The starting design is an antibody Fv directed at the 50S ribosomal protein L7ae from Eubacteriales.

Target sequence: MDENKALAMISIAAKAGKVVSGGFLCEKAIQEGNACLIIIAENAAKNTRKKFTDKCTYYKVPYVIFGDSNVLGNRIGKESRMTLAVTDMGLAKQVANKLDVSMSMEV

Starting design: VH: QVQLVQSGAEVKKPGASVKVSCKAFGYSIKYLELHWVRQAPGQGLEWVGWIIPYSGSTNYAQKFQGRVTMTRDTSISTAYMELSRLRSDDTAVYYCARGLLGIIGFAIWGQGTMVTVSS VL: DIQMTQSPSSVSASVGDRVTIACRASESVDIDLNWYQQRPGKAPQLLIYAASSLRSGVPSRFSGSGSGTDFTLTINSLQPEDFATYYCQQTYSEPWTFGGGTKLEIK

Predicted complex (target, then binder):
Amino acid sequence: MDENKALAMISIAAKAGKVVSGGFLCEKAIQEGNACLIIIAENAAKNTRKKFTDKCTYYKVPYVIFGDSNVLGNRIGKESRMTLAVTDMGLAKQVANKLDVSMSMEV
Amino acid sequence: QVQLVQSGAEVKKPGASVKVSCKAFGYSIKYLELHWVRQAPGQGLEWVGWIIPYSGSTNYAQKFQGRVTMTRDTSISTAYMELSRLRSDDTAVYYCARGLLGIIGFAIWGQGTMVTVSS
Amino acid sequence: DIQMTQSPSSVSASVGDRVTIACRASESVDIDLNWYQQRPGKAPQLLIYAASSLRSGVPSRFSGSGSGTDFTLTINSLQPEDFATYYCQQTYSEPWTFGGGTKLEIK
């Protein structure tokens, strides 16, 4: 339902050059302040999930656990991807809106 | 903005089961872990486990493995915790709790559900 | 499982006092440590996450410090509303375990 609309928005963001994927690039995007939303695949290993949720907590980057790694990869024109980073705030908000998720970092 | 509202108090006999609900208001609960924590009267906090409502994936503390089942109905933004083969030492307040996006910590708690197990 | 030991188990203090509560982990939890306040009859409330990060809206008289195995919650200039029980929690490794609590009584 809204998941398909969120996946479509991720595809749009990738075509606009506003998505990086994979552990190294997503981690770098978080650390450099370029990541606006992190998407962690539902089938990511526990170590991968902890690494990214810890990084997101430290750098105050919102994240969701959403999508199978094969689906995420396919939607951005790549093979399986355990993590995506949306690097544009407007597009990140659109993805979050399709999932009915607040981007608020009330800490 | 996000509220978690739990079902009312329950009184059960030993050997029975209880199912506690946790309904989310405001933003979706689907895409982060929803945790359950309990507190026996006059005692500290004990982590029971989590569910990711999007996938239905669960992880339970070993102490509860085999007796606890966490489920959800995402169409009504509600998660459930069911505990079977109740014992008197399961008497506790049961909370659902979750983090905020980008925080590993229980920033949002339900009001708690008292479950009393007595013969 | 990582055990969390809080000390003291209870403390009586006067308004205006400085109170320090200790939390020790049985093995390193890095900075993956939270502090909660619980008033009688209420659910716990998050005060501090990631060892020292103060949640928005929490009074500045609360502070957290430490890393690894030894952590401290400090309340400067104790107020009457600070009467509560305080819990630490590690989020380094599942199961996410809590300390036994410290009951703060105002006299």

Every structure here, and every verdict on whether binding rises, falls or holds, is computed rather than measured. Binder residues carry the prefix H: (heavy) or L: (light), and target residues have none. Numbering runs sequentially along each chain.

CDR-H1 lies against the target strand from Tyr63 to Phe66 and reaches Glu3 and the loop around Asp100. CDR-H2 covers Glu42, Arg49 and Ile65 through Gly67, while CDR-H3 sits between the helix bearing Thr57 and the C-terminal tail. The light chain meets Lys46, Lys50, Thr57 and the terminal Val107. Each mutant is compared with the template, meaning the best design so far.

## Mutant 1: H:L101A and L:D32L

H:Leu101 in CDR-H3 rests on Pro62 and Val101. L:Asp32 in CDR-L1 forms a salt bridge with Lys50 and lies near Asp54. With alanine and leucine in their respective places, the mutant outperforms the start in silico and becomes the template.

H:Ala101 keeps the Pro62 contact, L:Leu32 settles against Asp54, and H:Glu33 gains a hydrogen bond to Tyr63. Relief of repulsion between the two aspartates may outweigh the lost salt bridge, although neither substitution is tested alone.

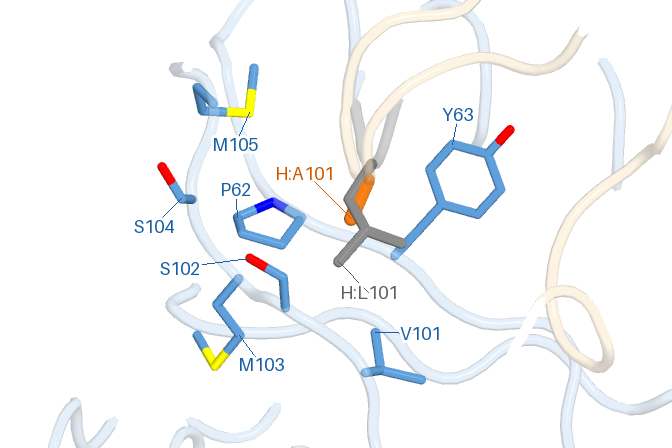
H:L101A is shown near Pro62, Tyr63 and Val101, with the old side chain gray, the new one orange and target residues blue. The close-ups each come from a single predicted structure, whose polar contacts are dashed; the text goes by what most predictions agree on, which may be fewer bonds.

## Mutant 2: H:K30F and H:G102W

Aromatic residues replace H:Lys30, which touches Met1 and pairs with Glu3, and H:Gly102, which only grazes the target around Thr57 and Pro62. In silico, the pair underperforms the template by a wide margin.

H:Phe30 loses the salt bridge and hardly reaches Glu3. H:Trp102 spreads over Lys60, Val61, Pro62 and Met105, while H:Ile103 loses Met105. The missing charge, crowding of CDR-H3 or both could be responsible.

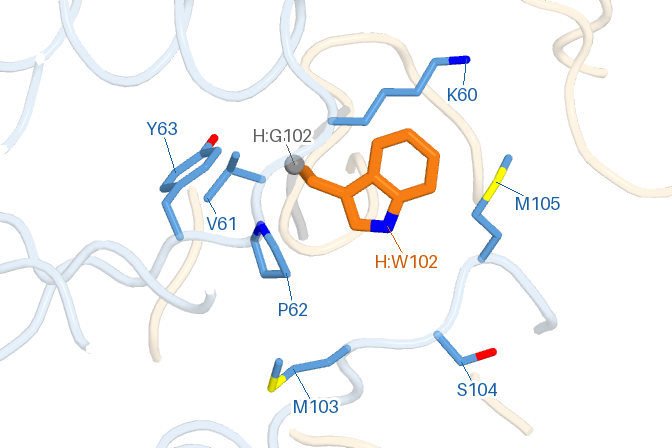
H:G102W is shown with Lys60, Val61, Pro62 and Met105.

## Mutant 3: H:I52E

H:Ile52 in CDR-H2 lies against Arg49 and Ile65. Glutamate here underperforms severely in silico.

The binder can no longer be placed reliably on the target, so no new contacts can be described. An acid might seem a good partner for Arg49, but burying a charge against the nonpolar Ile65 probably costs more than that pairing could return.

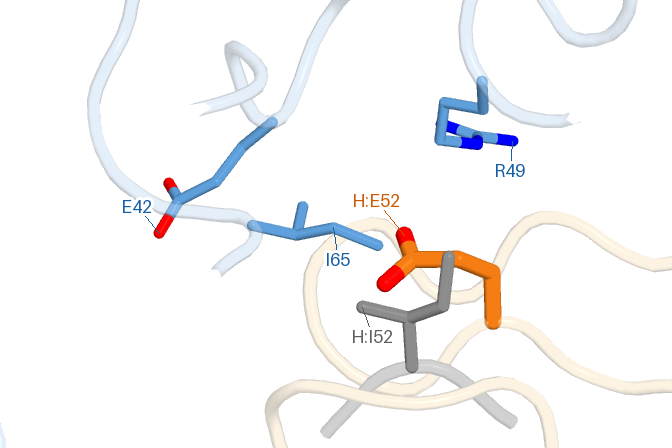
H:I52E is shown with Glu42, Arg49 and Ile65.

## Mutant 4: H:Y31V

H:Tyr31 in CDR-H1 nestles among Met1, Glu3, Val64, Phe66, Leu99 and Val101. It also hydrogen bonds to Glu3 and pairs backbone to backbone with Ile65. The valine mutant greatly underperforms the template in silico.

No dependable model of the complex emerges. Valine is hydrophobic, but it is likely too short to fill this largely nonpolar pocket, and it has no hydroxyl to offer Glu3.

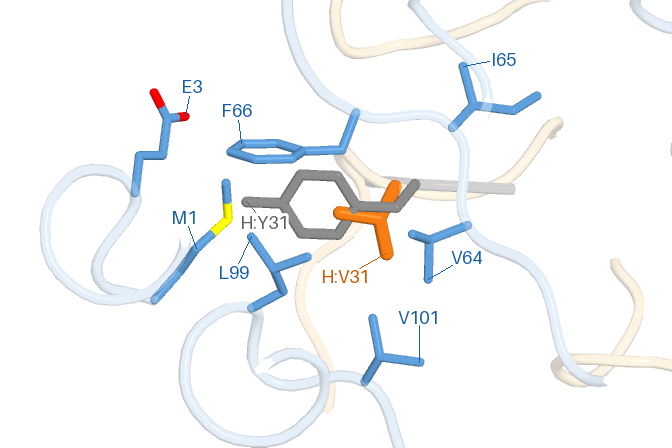
H:Y31V is shown among Glu3, Val64, Phe66, Leu99 and Val101.

## Mutant 5: H:Y31V and H:L32T

The same valine substitution is combined with threonine in place of H:Leu32, which leans on Tyr63. This combination also underperforms heavily in silico.

The binding arrangement again stays uncertain. A smaller, more polar neighbour does not compensate for the missing ring, and since H:Y31V is so damaging alone, the threonine's own effect is unknown.

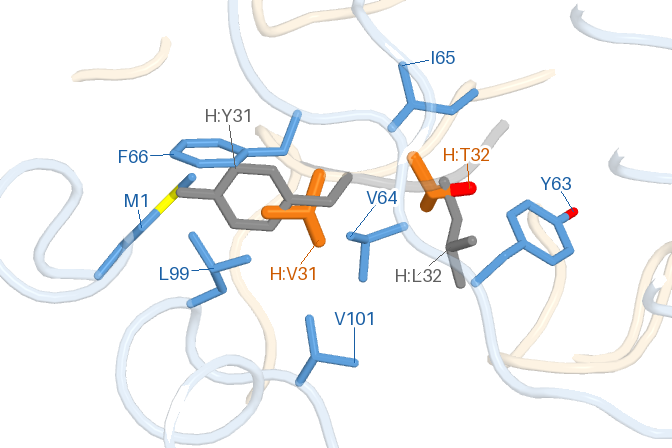
H:Y31V and H:L32T are shown along the strand from Tyr63 to Phe66.

## Mutant 6: H:I103A

In the template, H:Ile103 of CDR-H3 contacts Met105. Trimmed to alanine, it gives a design that outperforms the template in silico, and the substitution is carried forward.

H:Ala103 sits against Tyr63, and its backbone hydrogen bonds to Thr57. The smaller side chain may let the loop settle closer to the helix and strand. The gain comes despite the loss of the salt bridge between L:Glu94 and Lys46.

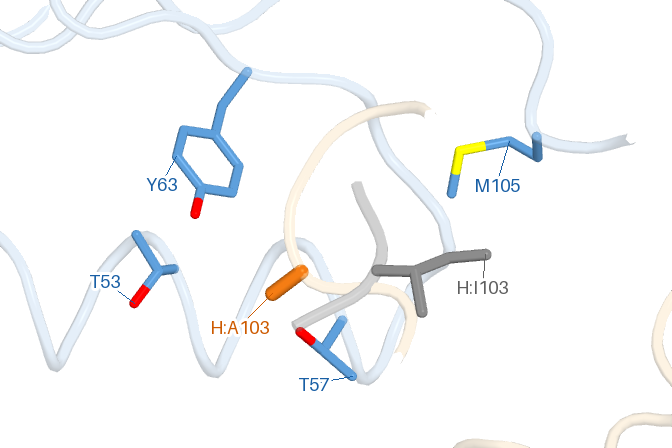
H:I103A is shown with Thr53, Thr57, Tyr63 and Met105.

## Mutant 7: L:S53G

L:Ser53 in CDR-L2 makes a hydrogen bond to Lys60. With glycine there, the design underperforms in silico.

L:Gly53 has no lasting contact with the target. Loss of the hydroxyl's bond is the simplest explanation, though a more flexible loop could contribute.

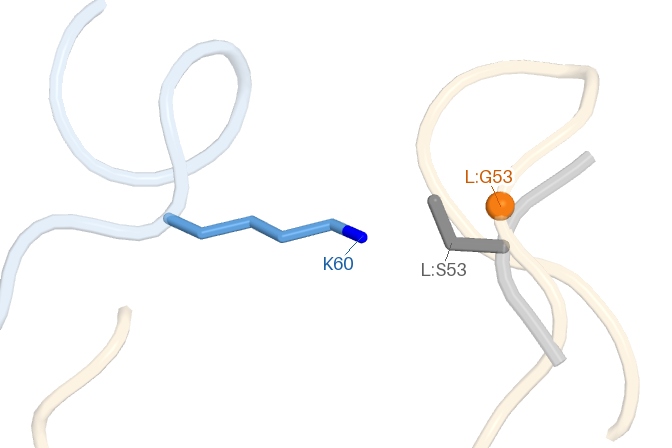
L:S53G is shown beside Lys60.

## Mutant 8: L:L32H and L:W96Q

Histidine replaces L:Leu32, which rests on Asp54, and glutamine replaces L:Trp96 of CDR-L3, which just brushes Lys50. The result underperforms the template in silico.

L:His32 still meets Asp54, whereas L:Gln96 has no consistent target partner. At Arg49, a salt bridge from L:Glu94 appears and the H:Ile52 contact disappears. Tryptophan at this position often supports the junction of the two antibody chains, so its removal may shift the loops, but the two substitutions cannot be separated.

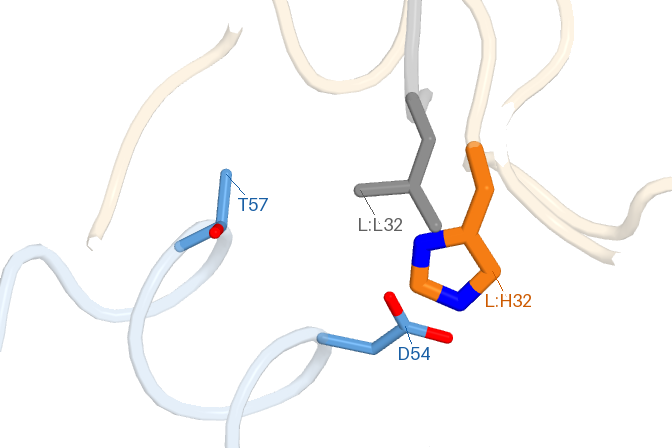
L:L32H is shown with Asp54 and Thr57.

## Mutant 9: H:E33D

H:Glu33 in CDR-H1 both lies against Tyr63 and hydrogen bonds to it. Aspartate keeps the charge on a side chain one carbon shorter. In silico, it underperforms sharply.

H:Asp33 retains the hydrogen bond without the packing, and H:Tyr27 loses Val101. Reaching Tyr63 with a shorter arm may pull CDR-H1 out of position, though these modest changes do not fully explain so large a drop.

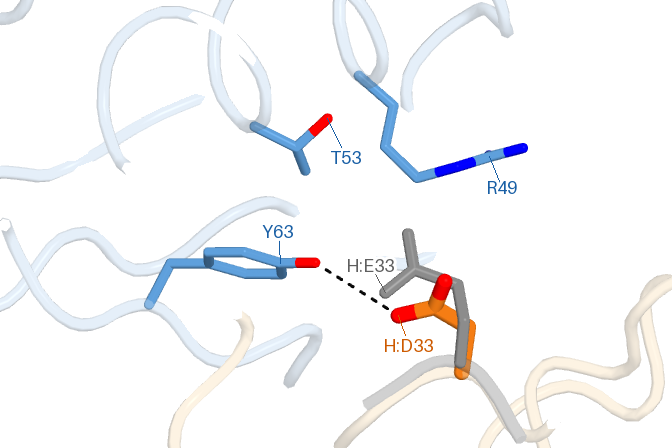
H:E33D is shown with Arg49, Thr53 and Tyr63.

## Mutant 10: H:G102I

H:Gly102, in glancing contact with Pro62 and Tyr63, is now changed on its own. The isoleucine mutant underperforms the template in silico.

H:Ile102 reaches Lys60, Pro62 and Met105, and L:Tyr49 also picks up Met105. The extra contact brings no net benefit, perhaps because the loop depends on glycine's small size or backbone freedom.

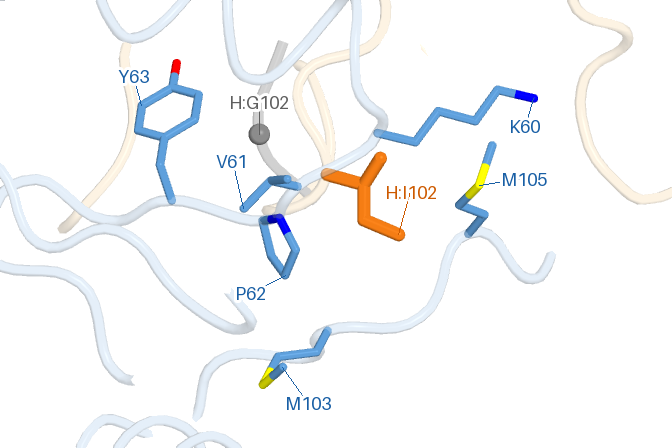
H:G102I is shown with Lys60, Pro62, Tyr63 and Met105.

## Mutant 11: H:Y27L

H:Tyr27 in CDR-H1 lies along Asp100, Val101 and Ser102. Exchanging it for leucine yields a mutant that underperforms in silico.

H:Leu27 only skims Asp100 and Ser102. A long, flat ring probably covers this stretch of loop better than a shorter, branched side chain.

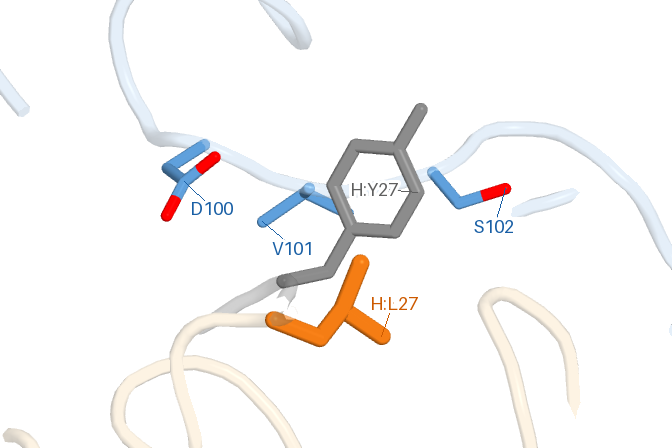
H:Y27L is shown with Asp100, Val101 and Ser102.

## Mutant 12: L:Y49Q

The framework residue L:Tyr49 presses against Lys60. In silico, the glutamine version underperforms the template.

L:Gln49 leaves Lys60 and makes only faint contact with Thr57, which H:Ile104 now touches too. The ring likely gives the lysine's long side chain a surface that flexible, polar glutamine cannot supply.

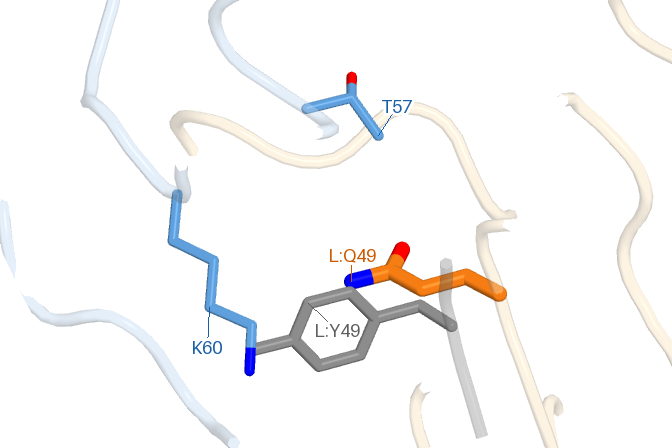
L:Y49Q is shown with Thr57 and Lys60.

## Mutant 13: L:R55L

L:Arg55 in CDR-L2 contacts Val107 at the end of the target's tail. Leucine outperforms arginine here in silico and joins the template.

L:Leu55 touches the same valine, so the contacts alone do not explain the gain. A compact hydrophobic side chain plausibly suits valine better than a long, charged one that favors water.

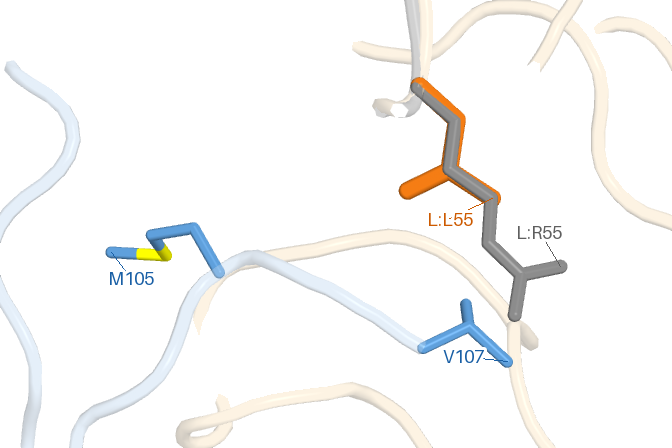
L:R55L is shown with Met105 and Val107.

## Mutant 14: H:G102P

In the updated template, H:Gly102 makes only light contact with Tyr63. The proline mutant underperforms by a large margin in silico.

H:Pro102 meets Pro62, Tyr63 and Val101, but H:Ala101 loses both its Pro62 contact and its backbone hydrogen bond with Tyr63. H:Tyr27 also leaves Val101. The rigid ring probably reshapes CDR-H3, consistent with the preference for glycine suggested by the isoleucine and tryptophan mutants.

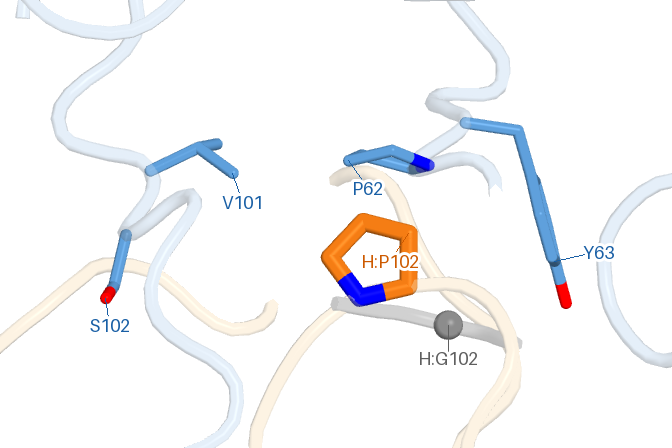
H:G102P is shown with Pro62, Tyr63 and Val101.

## Mutant 15: H:I52V

Valine removes one carbon from H:Ile52, which touches Arg49 and Ile65. The mutant performs about level with the template in silico, and isoleucine stays.

H:Val52 keeps Ile65 and gives up Arg49. The backbone of H:Thr58 gains a hydrogen bond to Lys46, while that of H:Ala101 loses its bond with Tyr63. Taken with the glutamate result, this suggests that nonpolar contact with Ile65 is the position's main job.

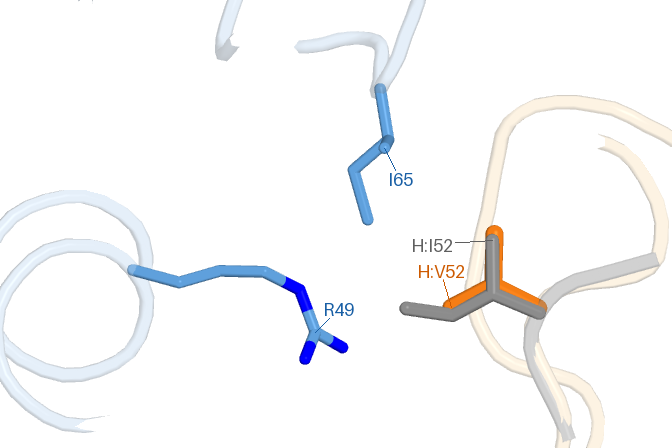
H:I52V is shown with Arg49 and Ile65.

## Mutant 16: H:S28R and H:Y31F

Arginine replaces H:Ser28, which touches Asp100 and pairs with its backbone. Phenylalanine replaces H:Tyr31, which fills the pocket by Phe66 and hydrogen bonds to Glu3. Together they underperform the template drastically in silico.

The model finds no convincing placement for the binder. The lost hydroxyl may matter, or arginine may disturb the close approach to Asp100. Neither is tested separately, so it remains open whether phenylalanine alone would serve.

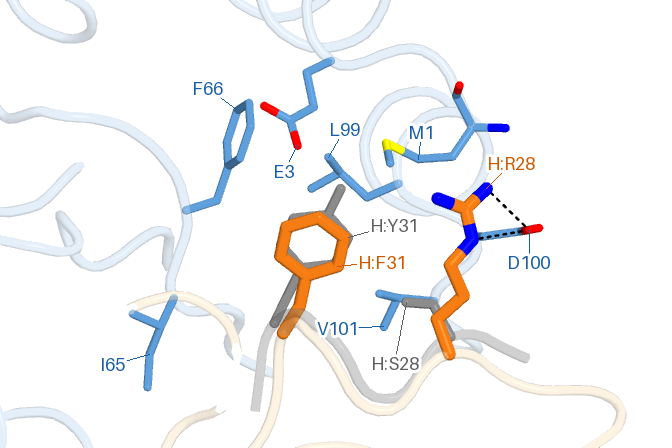
H:S28R and H:Y31F are shown with Glu3, Phe66, Leu99 and Asp100.

## The resulting design

The best design overall is mutant 13, which carries H:L101A, H:I103A, L:D32L and L:R55L. It far outperforms the start in silico, and its interface is predicted with confidence.

Final sequence: VH: QVQLVQSGAEVKKPGASVKVSCKAFGYSIKYLELHWVRQAPGQGLEWVGWIIPYSGSTNYAQKFQGRVTMTRDTSISTAYMELSRLRSDDTAVYYCARGLAGAIGFAIWGQGTMVTVSS VL: DIQMTQSPSSVSASVGDRVTIACRASESVDILLNWYQQRPGKAPQLLIYAASSLLSGVPSRFSGSGSGTDFTLTINSLQPEDFATYYCQQTYSEPWTFGGGTKLEIK

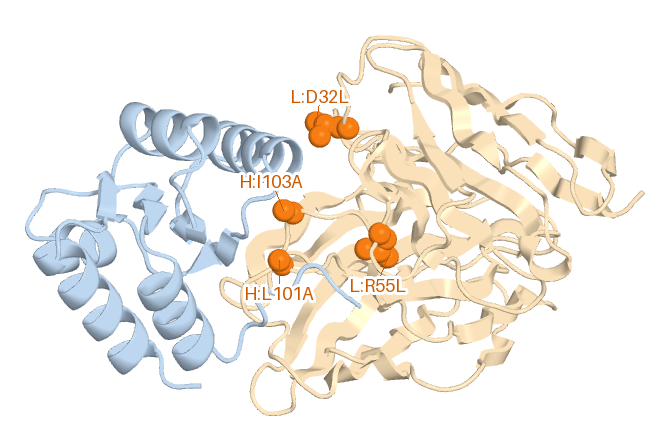
The whole final complex is shown with the target pale blue, the binder pale orange and the side chains that differ from the start as orange spheres.

## What the target wants

The predictions favor an interface built on CDR-H1 and the strand from Tyr63 to Phe66. H:Tyr31 fills the nonpolar pocket and bonds to Glu3, H:Glu33 has the length to lie against Tyr63, and H:Tyr27 covers the loop around Val101. Beside Ile65, H:52 needs a hydrophobic side chain, with isoleucine and valine about equal.

In CDR-H3, the predictions favor small residues, with alanine, glycine and alanine at H:101 to H:103 and backbone hydrogen bonds to Tyr63 and Thr57. On the light chain they favor L:Tyr49 and L:Ser53 around Lys60, and L:Leu55 against Val107. L:Leu32 appears to suit the surface by Asp54, though its benefit is seen only together with H:Ala101.

For predicted binding, the changes to avoid are an acid at H:52, shorter side chains at H:31 or H:33, bulk or proline at H:102, and removal of the rings at H:27 and L:49 or the hydroxyl at L:53.